A nanobody against a Cellvibrio DUF4488 protein

We begin with a nanobody of 121 residues, modelled against a DUF4488 domain-containing protein from Cellvibrio. It lies across several target strands, a short helix and the neighbouring loops.

Target sequence: MKTIYAAVTSLLLVISSWAQAGELTGAWELEYAVYKNSTGEVVGEIKDKTTLSRKVLSDRHFTFITWDKSGKFTVAASGTYSLQGKDYKETVDATSEARLMGKTYEFNCEIKEGVWIHKGLEDGILIEEHWRKIN

Starting nanobody: EVQLVESGGGVVQPGGSLRLSCAASGFTFSRRDMYWYRQAAGIERELIASISSDGSTRYVKSVKGRFTISRDNSENTMYLQMNSLRAEDTGLYYCATGPASQLGLDELFHWGQGTLVTVSS

Backbone model:
């Protein structure tokens, strides 16, 4: 009895300490992004709505669409995602940009005060993106 | 400065073979995904093959089984072996690199100057 309760309690505490996939469900708007090379130099930055993006997640799927400040379409993609603790993974299976097709993107993620923060490394580029919950 | 230089293009008959090379410098080649694109006259550039930093490869249907992408991280060089060439393979072939950013940031992507492949009888 005590061992079963302790195991259940420990499992519940582990689950409560880590984000679950459904926690990301909803709509998110890009607020800020920065991209740095291996020496720490900024090689790309999005602020002041120079690039606009909206990301919508269901329990297991994501979709995003990106456009520029003049309203011109840039890229859209969708696919599946998972979240285990802070380890977010998404895999693209439909996209307007062929180089994204079939790729899995991995981020260390956290949510603070309605902001979903992505941090990752891709092709030697350090990535940090801030997505604000809308609705 | 990132630099990508393609070579190996030329004139070849249908059914022939060519091997393209892309010499890379100015970045850590072994940590970058690499891409081959082609552009036929009057058409937008199209991705035809990619090779990730871990060696995983992908191909579009029109070249799968005929083209092989590879990389040599010790030589900072990517290759495209093109076999069973067809007239529709004629075009300017570009190597490219950059993060596969979901946000479509063109400033993160770099292109070579291209090498011409002509398939004609």

All structures here are computed, and so is every judgement of whether an edit helps, harms or preserves binding; nothing is measured. Numbering runs sequentially along each chain and follows no antibody scheme.

CDR3 supplies most of the contact. Its Leu103 rests against target Leu30, Ile46, Glu129 and Trp131, while its Gln102 hydrogen-bonds to target Glu90. From CDR1, Asp33 forms a salt bridge with target Lys103, and Arg32 meets target Asp123. Arg58 in CDR2 lies on target Met101, and framework Leu47 covers the target helix at Ala98 and Arg99. Every edit that follows is to the nanobody.

1. We first try Arg58Lys with Gln102Lys, and predicted binding is about the same. Lys58 only grazes target Met101, where arginine packed. Lys102 turns the hydrogen bond with target Glu90 into a salt bridge, but also approaches the positive target Lys55. Gains and losses may cancel, and the starting design remains the current lead.

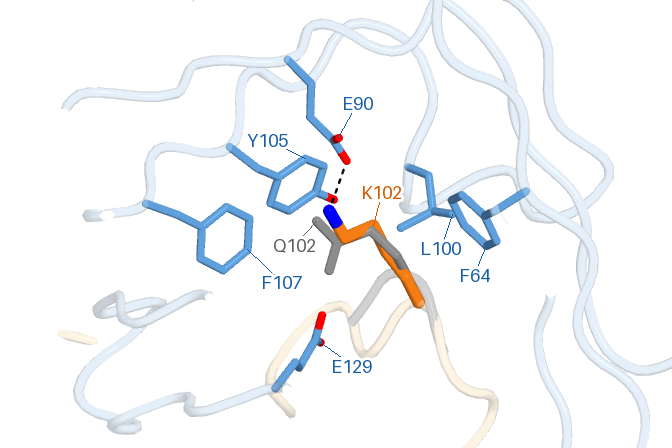
Gln102Lys is shown with the old side chain in gray, the new in orange, and target residues including Phe64, Glu90 and Tyr105 in blue. Each close-up shows one of several predicted models, with close polar atoms joined by dashes; the text goes by what most predictions agree on, which may be fewer bonds.

2. Ser101Thr is predicted to leave binding essentially unchanged. Serine only brushes target Tyr35, Arg99 and Leu100, and threonine makes similarly faint contact with Tyr35 and Leu100. An extra methyl group seems too little to engage this surface, so we keep serine.

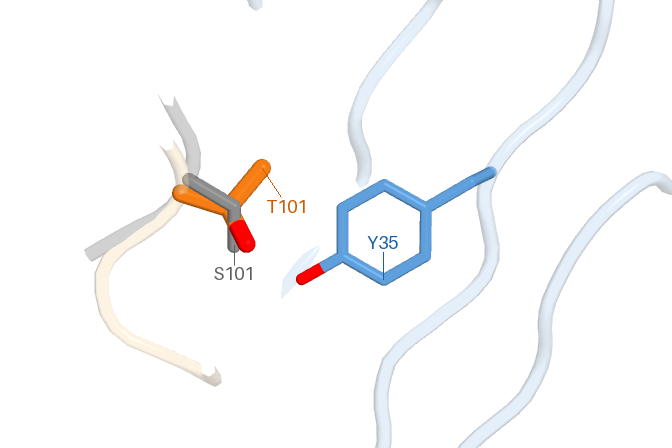
Ser101Thr is shown beside target Tyr35.

3. The variant combining Arg58Asn and Ser101Ile is predicted to bind more tightly. Asn58 exchanges packing on target Met101 for a hydrogen bond to its backbone. Ile101 reaches target Tyr35, Glu122, Ile125 and Ile127, a largely nonpolar patch that suits a branched hydrocarbon. Filling that patch is a plausible source of the gain, though we cannot separate the two edits. Both enter the current lead.

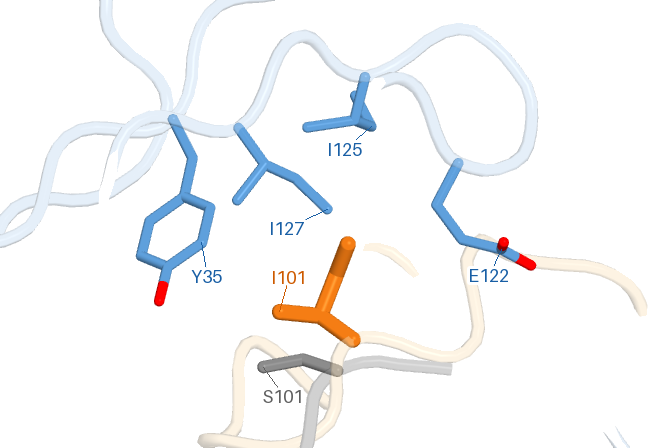
Ser101Ile appears among target Tyr35, Glu122, Ile125 and Ile127.

4. With Asn58Leu and Ile101Lys together, the nanobody is predicted to bind much more weakly. It cannot be placed reliably on the target, so there are no new contacts to trust. Leucine cannot make asparagine's side-chain hydrogen bond, and lysine brings a charge to where isoleucine lay on mostly nonpolar groups. Either could contribute, and neither is kept.

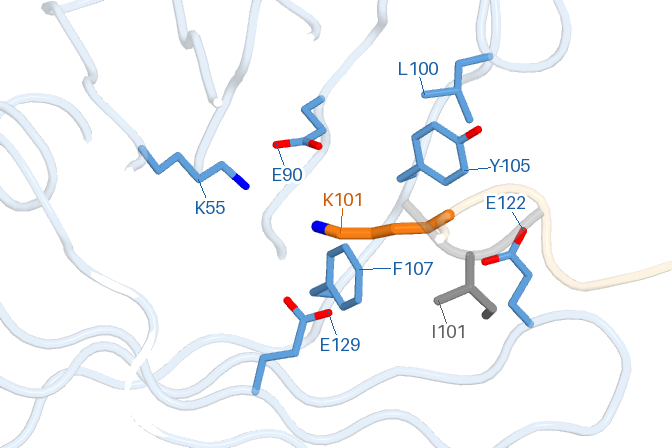
Ile101Lys is drawn with target residues including Lys55, Glu90, Glu122 and Glu129.

5. Ala100Lys is predicted to weaken binding greatly. Alanine sits against target Lys103, with its backbone hydrogen-bonded to target Tyr105. Lysine gains a salt bridge and a backbone hydrogen bond with target Asp123, but loses the Tyr105 bond and puts positive charge beside Lys103. Next door, binder Ile101 loses contact with target Glu122 and Ile125. The loop probably needs a small residue here to seat properly, and alanine stays.

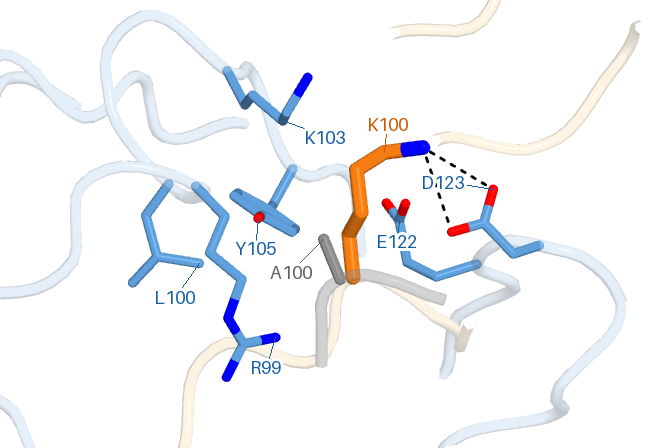
Ala100Lys is seen with target residues including Lys103, Tyr105 and Asp123.

6. Next come Ser52Phe and Gly104Leu, a pair predicted to strengthen binding greatly. Ser52 had no lasting contact, whereas Phe52 lies on target Gly102 and Lys103. Gly104 only skimmed target Arg99, whereas Leu104 rests on target Tyr35 and Gly44. Nearby, binder Asn58 trades its hydrogen bond for packing on target Met101. Both edits cover new surface with larger nonpolar side chains, which likely explains their joint effect. This variant becomes the current lead.

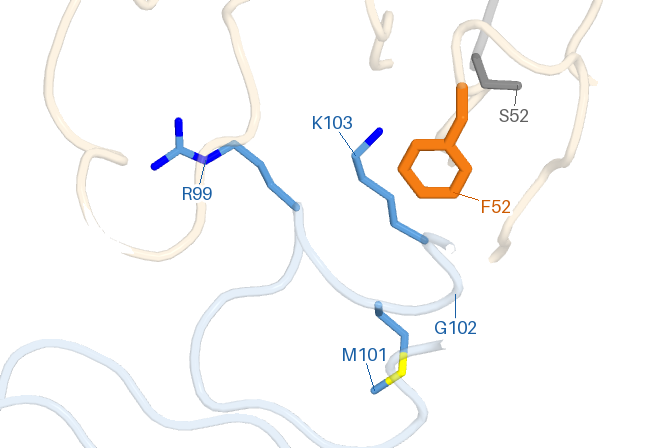
Ser52Phe is shown with target Arg99, Met101, Gly102 and Lys103.

7. Pairing Asp33Met with Asn58Leu gives a variant predicted to bind far more weakly. Met33 still touches target Lys103 but cannot form aspartate's salt bridge. Leu58 lies on target Met101, as asparagine does, while binder Leu47 and Leu105 lose their packing on target Arg99. The missing salt bridge is a natural suspect, although Asn58Leu was also in variant 4 and may share the blame. We keep neither edit.

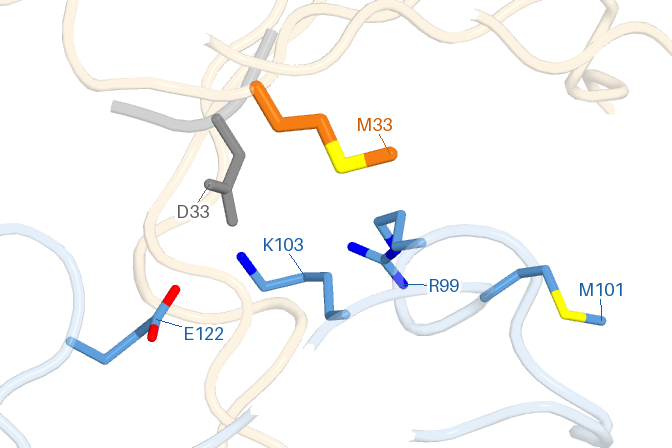
Asp33Met appears with target Arg99, Met101, Lys103 and Glu122.

8. Leu105Ile is predicted to weaken binding. Leucine contacts target Val75, Glu97, Arg99 and Leu100, and its backbone hydrogen-bonds to Arg99. Isoleucine gives up Val75 and that bond, and binder Ile101 slips off target Ile127. Leucine and isoleucine are the same size, so branching closer to the backbone probably spoils the fit. Leu105 is retained.

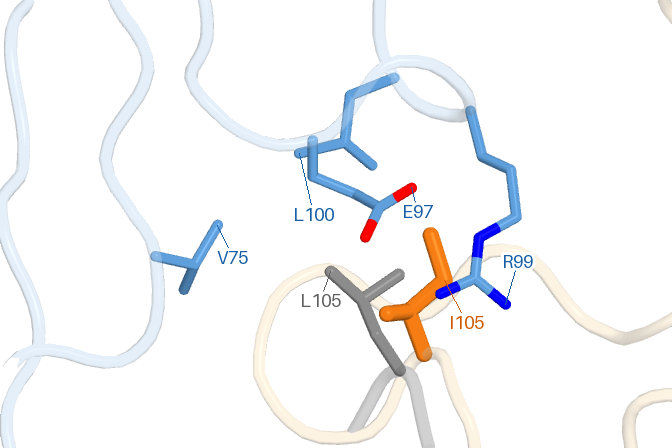
Leu105Ile is drawn with target Val75, Glu97, Arg99 and Leu100.

9. The Gln102His variant is predicted to bind more weakly. Glutamine lies along target Phe64, Leu100 and Tyr105 and hydrogen-bonds to target Glu90. Of these, histidine keeps only Phe64. Its rigid ring apparently cannot follow the nonpolar wall and also reach the acid, as the flexible glutamine does. The current lead stands.

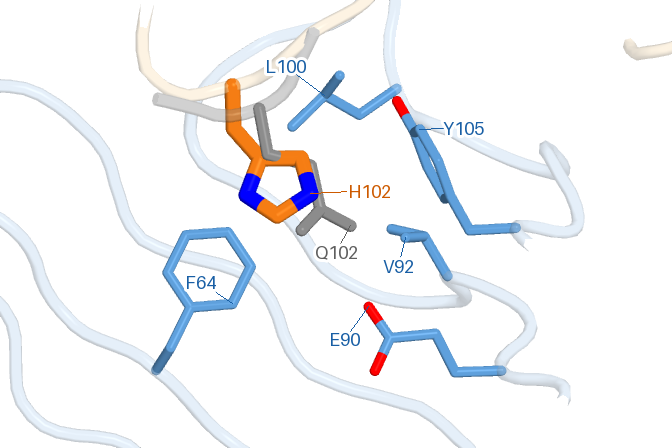
Gln102His is shown among target Phe64, Glu90, Val92, Leu100 and Tyr105.

10. For Asp33Arg, the prediction is much weaker binding. Arginine forms salt bridges with target Glu122 and Asp123 and hydrogen-bonds to the backbone of target Arg99. However, the bridge to target Lys103 goes, binder Arg32 loses its own bridge to Asp123, and binder Phe52 leaves target Gly102. The new arginine seems to compete with its neighbour while abandoning a useful partner. We keep Asp33.

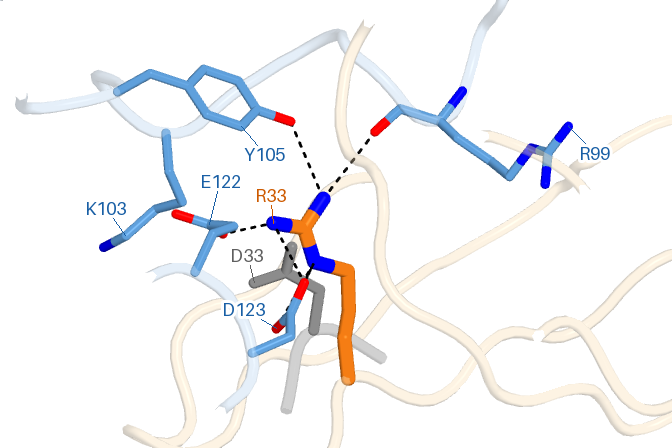
Asp33Arg is seen with target residues including Arg99, Lys103, Glu122 and Asp123.

11. Together, Phe52Arg and Leu105Thr are predicted to weaken binding. Arg52 hydrogen-bonds to the target backbone at Met101 and Gly102, but brings positive charge near target Lys103, where the ring was neutral. Thr105 preserves the backbone bond to target Arg99 and loses all of leucine's packing. Repulsion, lost packing or both could be responsible, and both edits are dropped.

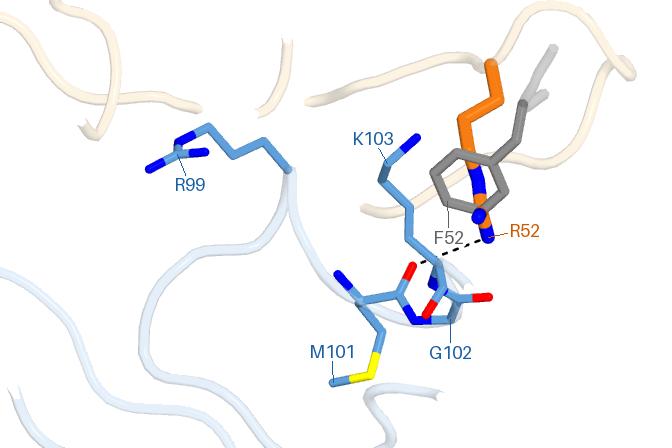
Phe52Arg appears beside target Arg99, Met101, Gly102 and Lys103.

12. With Phe52Val, the nanobody is predicted to bind more weakly. Valine makes no persistent contact where phenylalanine covered target Gly102 and Lys103. Binder Leu47 also parts from target Arg99, and binder Asn58 from target Met101. This single edit suggests that nonpolar character is not enough here and that the ring's reach matters. Phe52 stays.

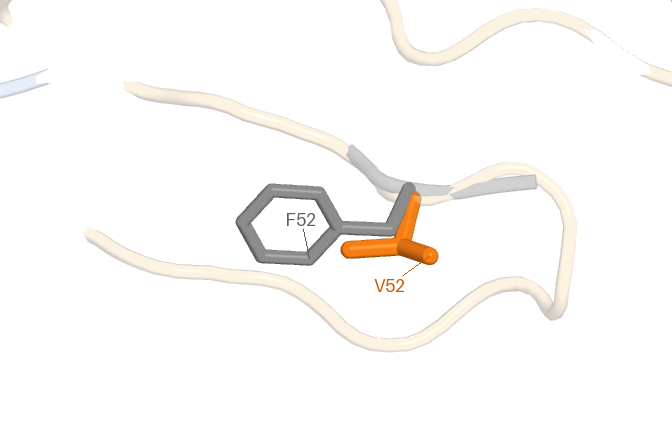
Phe52Val is shown with the old binder laid onto the new pose and no target residue near enough to draw.

13. Phe109Glu is predicted to strengthen binding. Phenylalanine leaned on target Arg99, and glutamate has no stable contact at all, so its own contacts do not explain the gain. Elsewhere, the backbones of binder Pro99 and Asp106 acquire hydrogen bonds to target Arg99, and binder Leu103 exchanges target Ile46 for Glu129. Removing the ring may let CDR3 settle around the arginine. Glu109 joins the current lead.

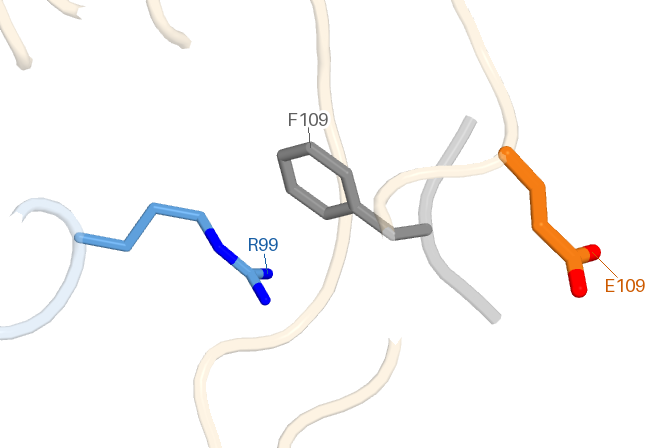
Phe109Glu is drawn with target Arg99.

14. The variant carrying Asp106Phe is predicted to bind more weakly. Phenylalanine retains the backbone bond to target Arg99 and adds contact with target Val43. Meanwhile, binder Leu103 loses target Thr66 and binder Leu105 loses target Leu100. The new contact may cost more in neighbouring packing than it returns, so the edit is set aside.

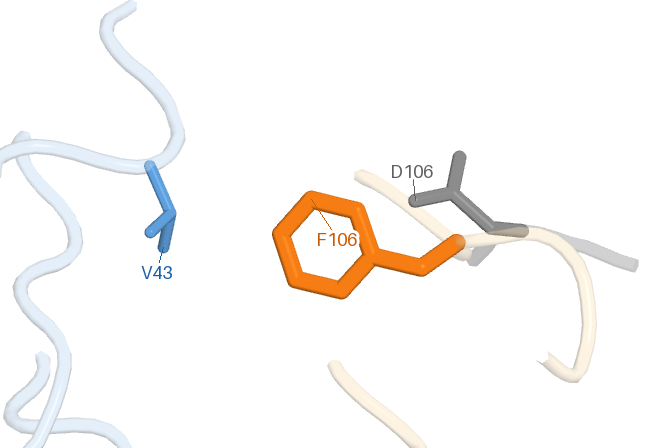
Asp106Phe is shown beside target Val43.

15. Asp106Gly is predicted to preserve binding at about the same level. Glycine makes the same backbone bond to target Arg99, although binder Pro99 loses its bond to that residue. The aspartate side chain therefore seems to add little at the interface. With no clear gain, the current lead keeps Asp106.

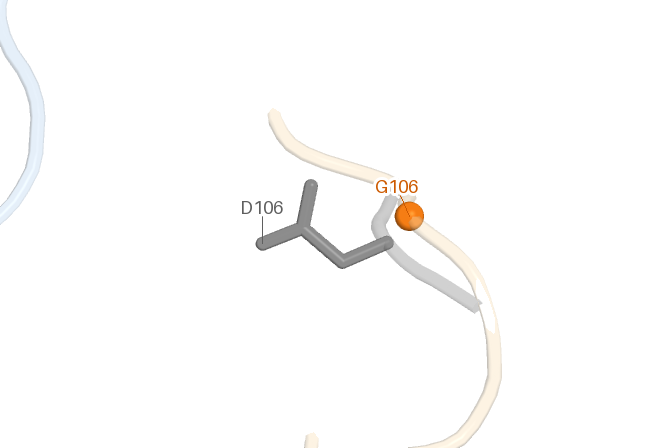
Asp106Gly appears with no target residue close enough to draw.

The best design overall is variant 13, which carries Ser52Phe, Arg58Asn, Ser101Ile, Gly104Leu and Phe109Glu. It is predicted to bind much more tightly than the starting nanobody, and its interface is modelled with confidence.

Final nanobody: EVQLVESGGGVVQPGGSLRLSCAASGFTFSRRDMYWYRQAAGIERELIASIFSDGSTNYVKSVKGRFTISRDNSENTMYLQMNSLRAEDTGLYYCATGPAIQLLLDELEHWGQGTLVTVSS

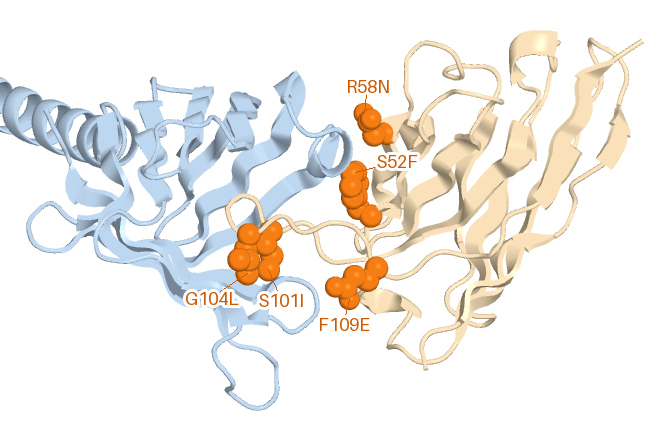
The whole final complex is shown with the target in pale blue, the binder in pale orange, and side chains that differ from the start as orange spheres.

So what does this target want from a binder? The predictions favor a CDR3 that spreads nonpolar side chains over its strands and helix. Binder Ile101 covers target Tyr35, Ile125 and Ile127, and binder Leu104 meets target Tyr35 and Gly44, though each arrived alongside another edit. Binder Leu103, never varied, sits against target Leu30, Phe64 and Trp131, and position 105 prefers leucine to isoleucine beside target Leu100. Outside CDR3, the predictions favor a broad ring at binder position 52, over target Gly102 and Lys103.

Among polar contacts, they favor binder Asp33 paired with target Lys103, binder Gln102 reaching target Glu90, and CDR3 backbone bonds to target Arg99. Binder position 100 does better as a small alanine than as lysine, 109 does better as glutamate than as phenylalanine, and 106 accepts aspartate or glycine. They argue against positive charge at binder positions 33 and 100, and possibly 52, all near target Lys103. They also argue against shrinking Phe52, or adding a bulky ring at 106, where a new contact comes with the loss of established ones.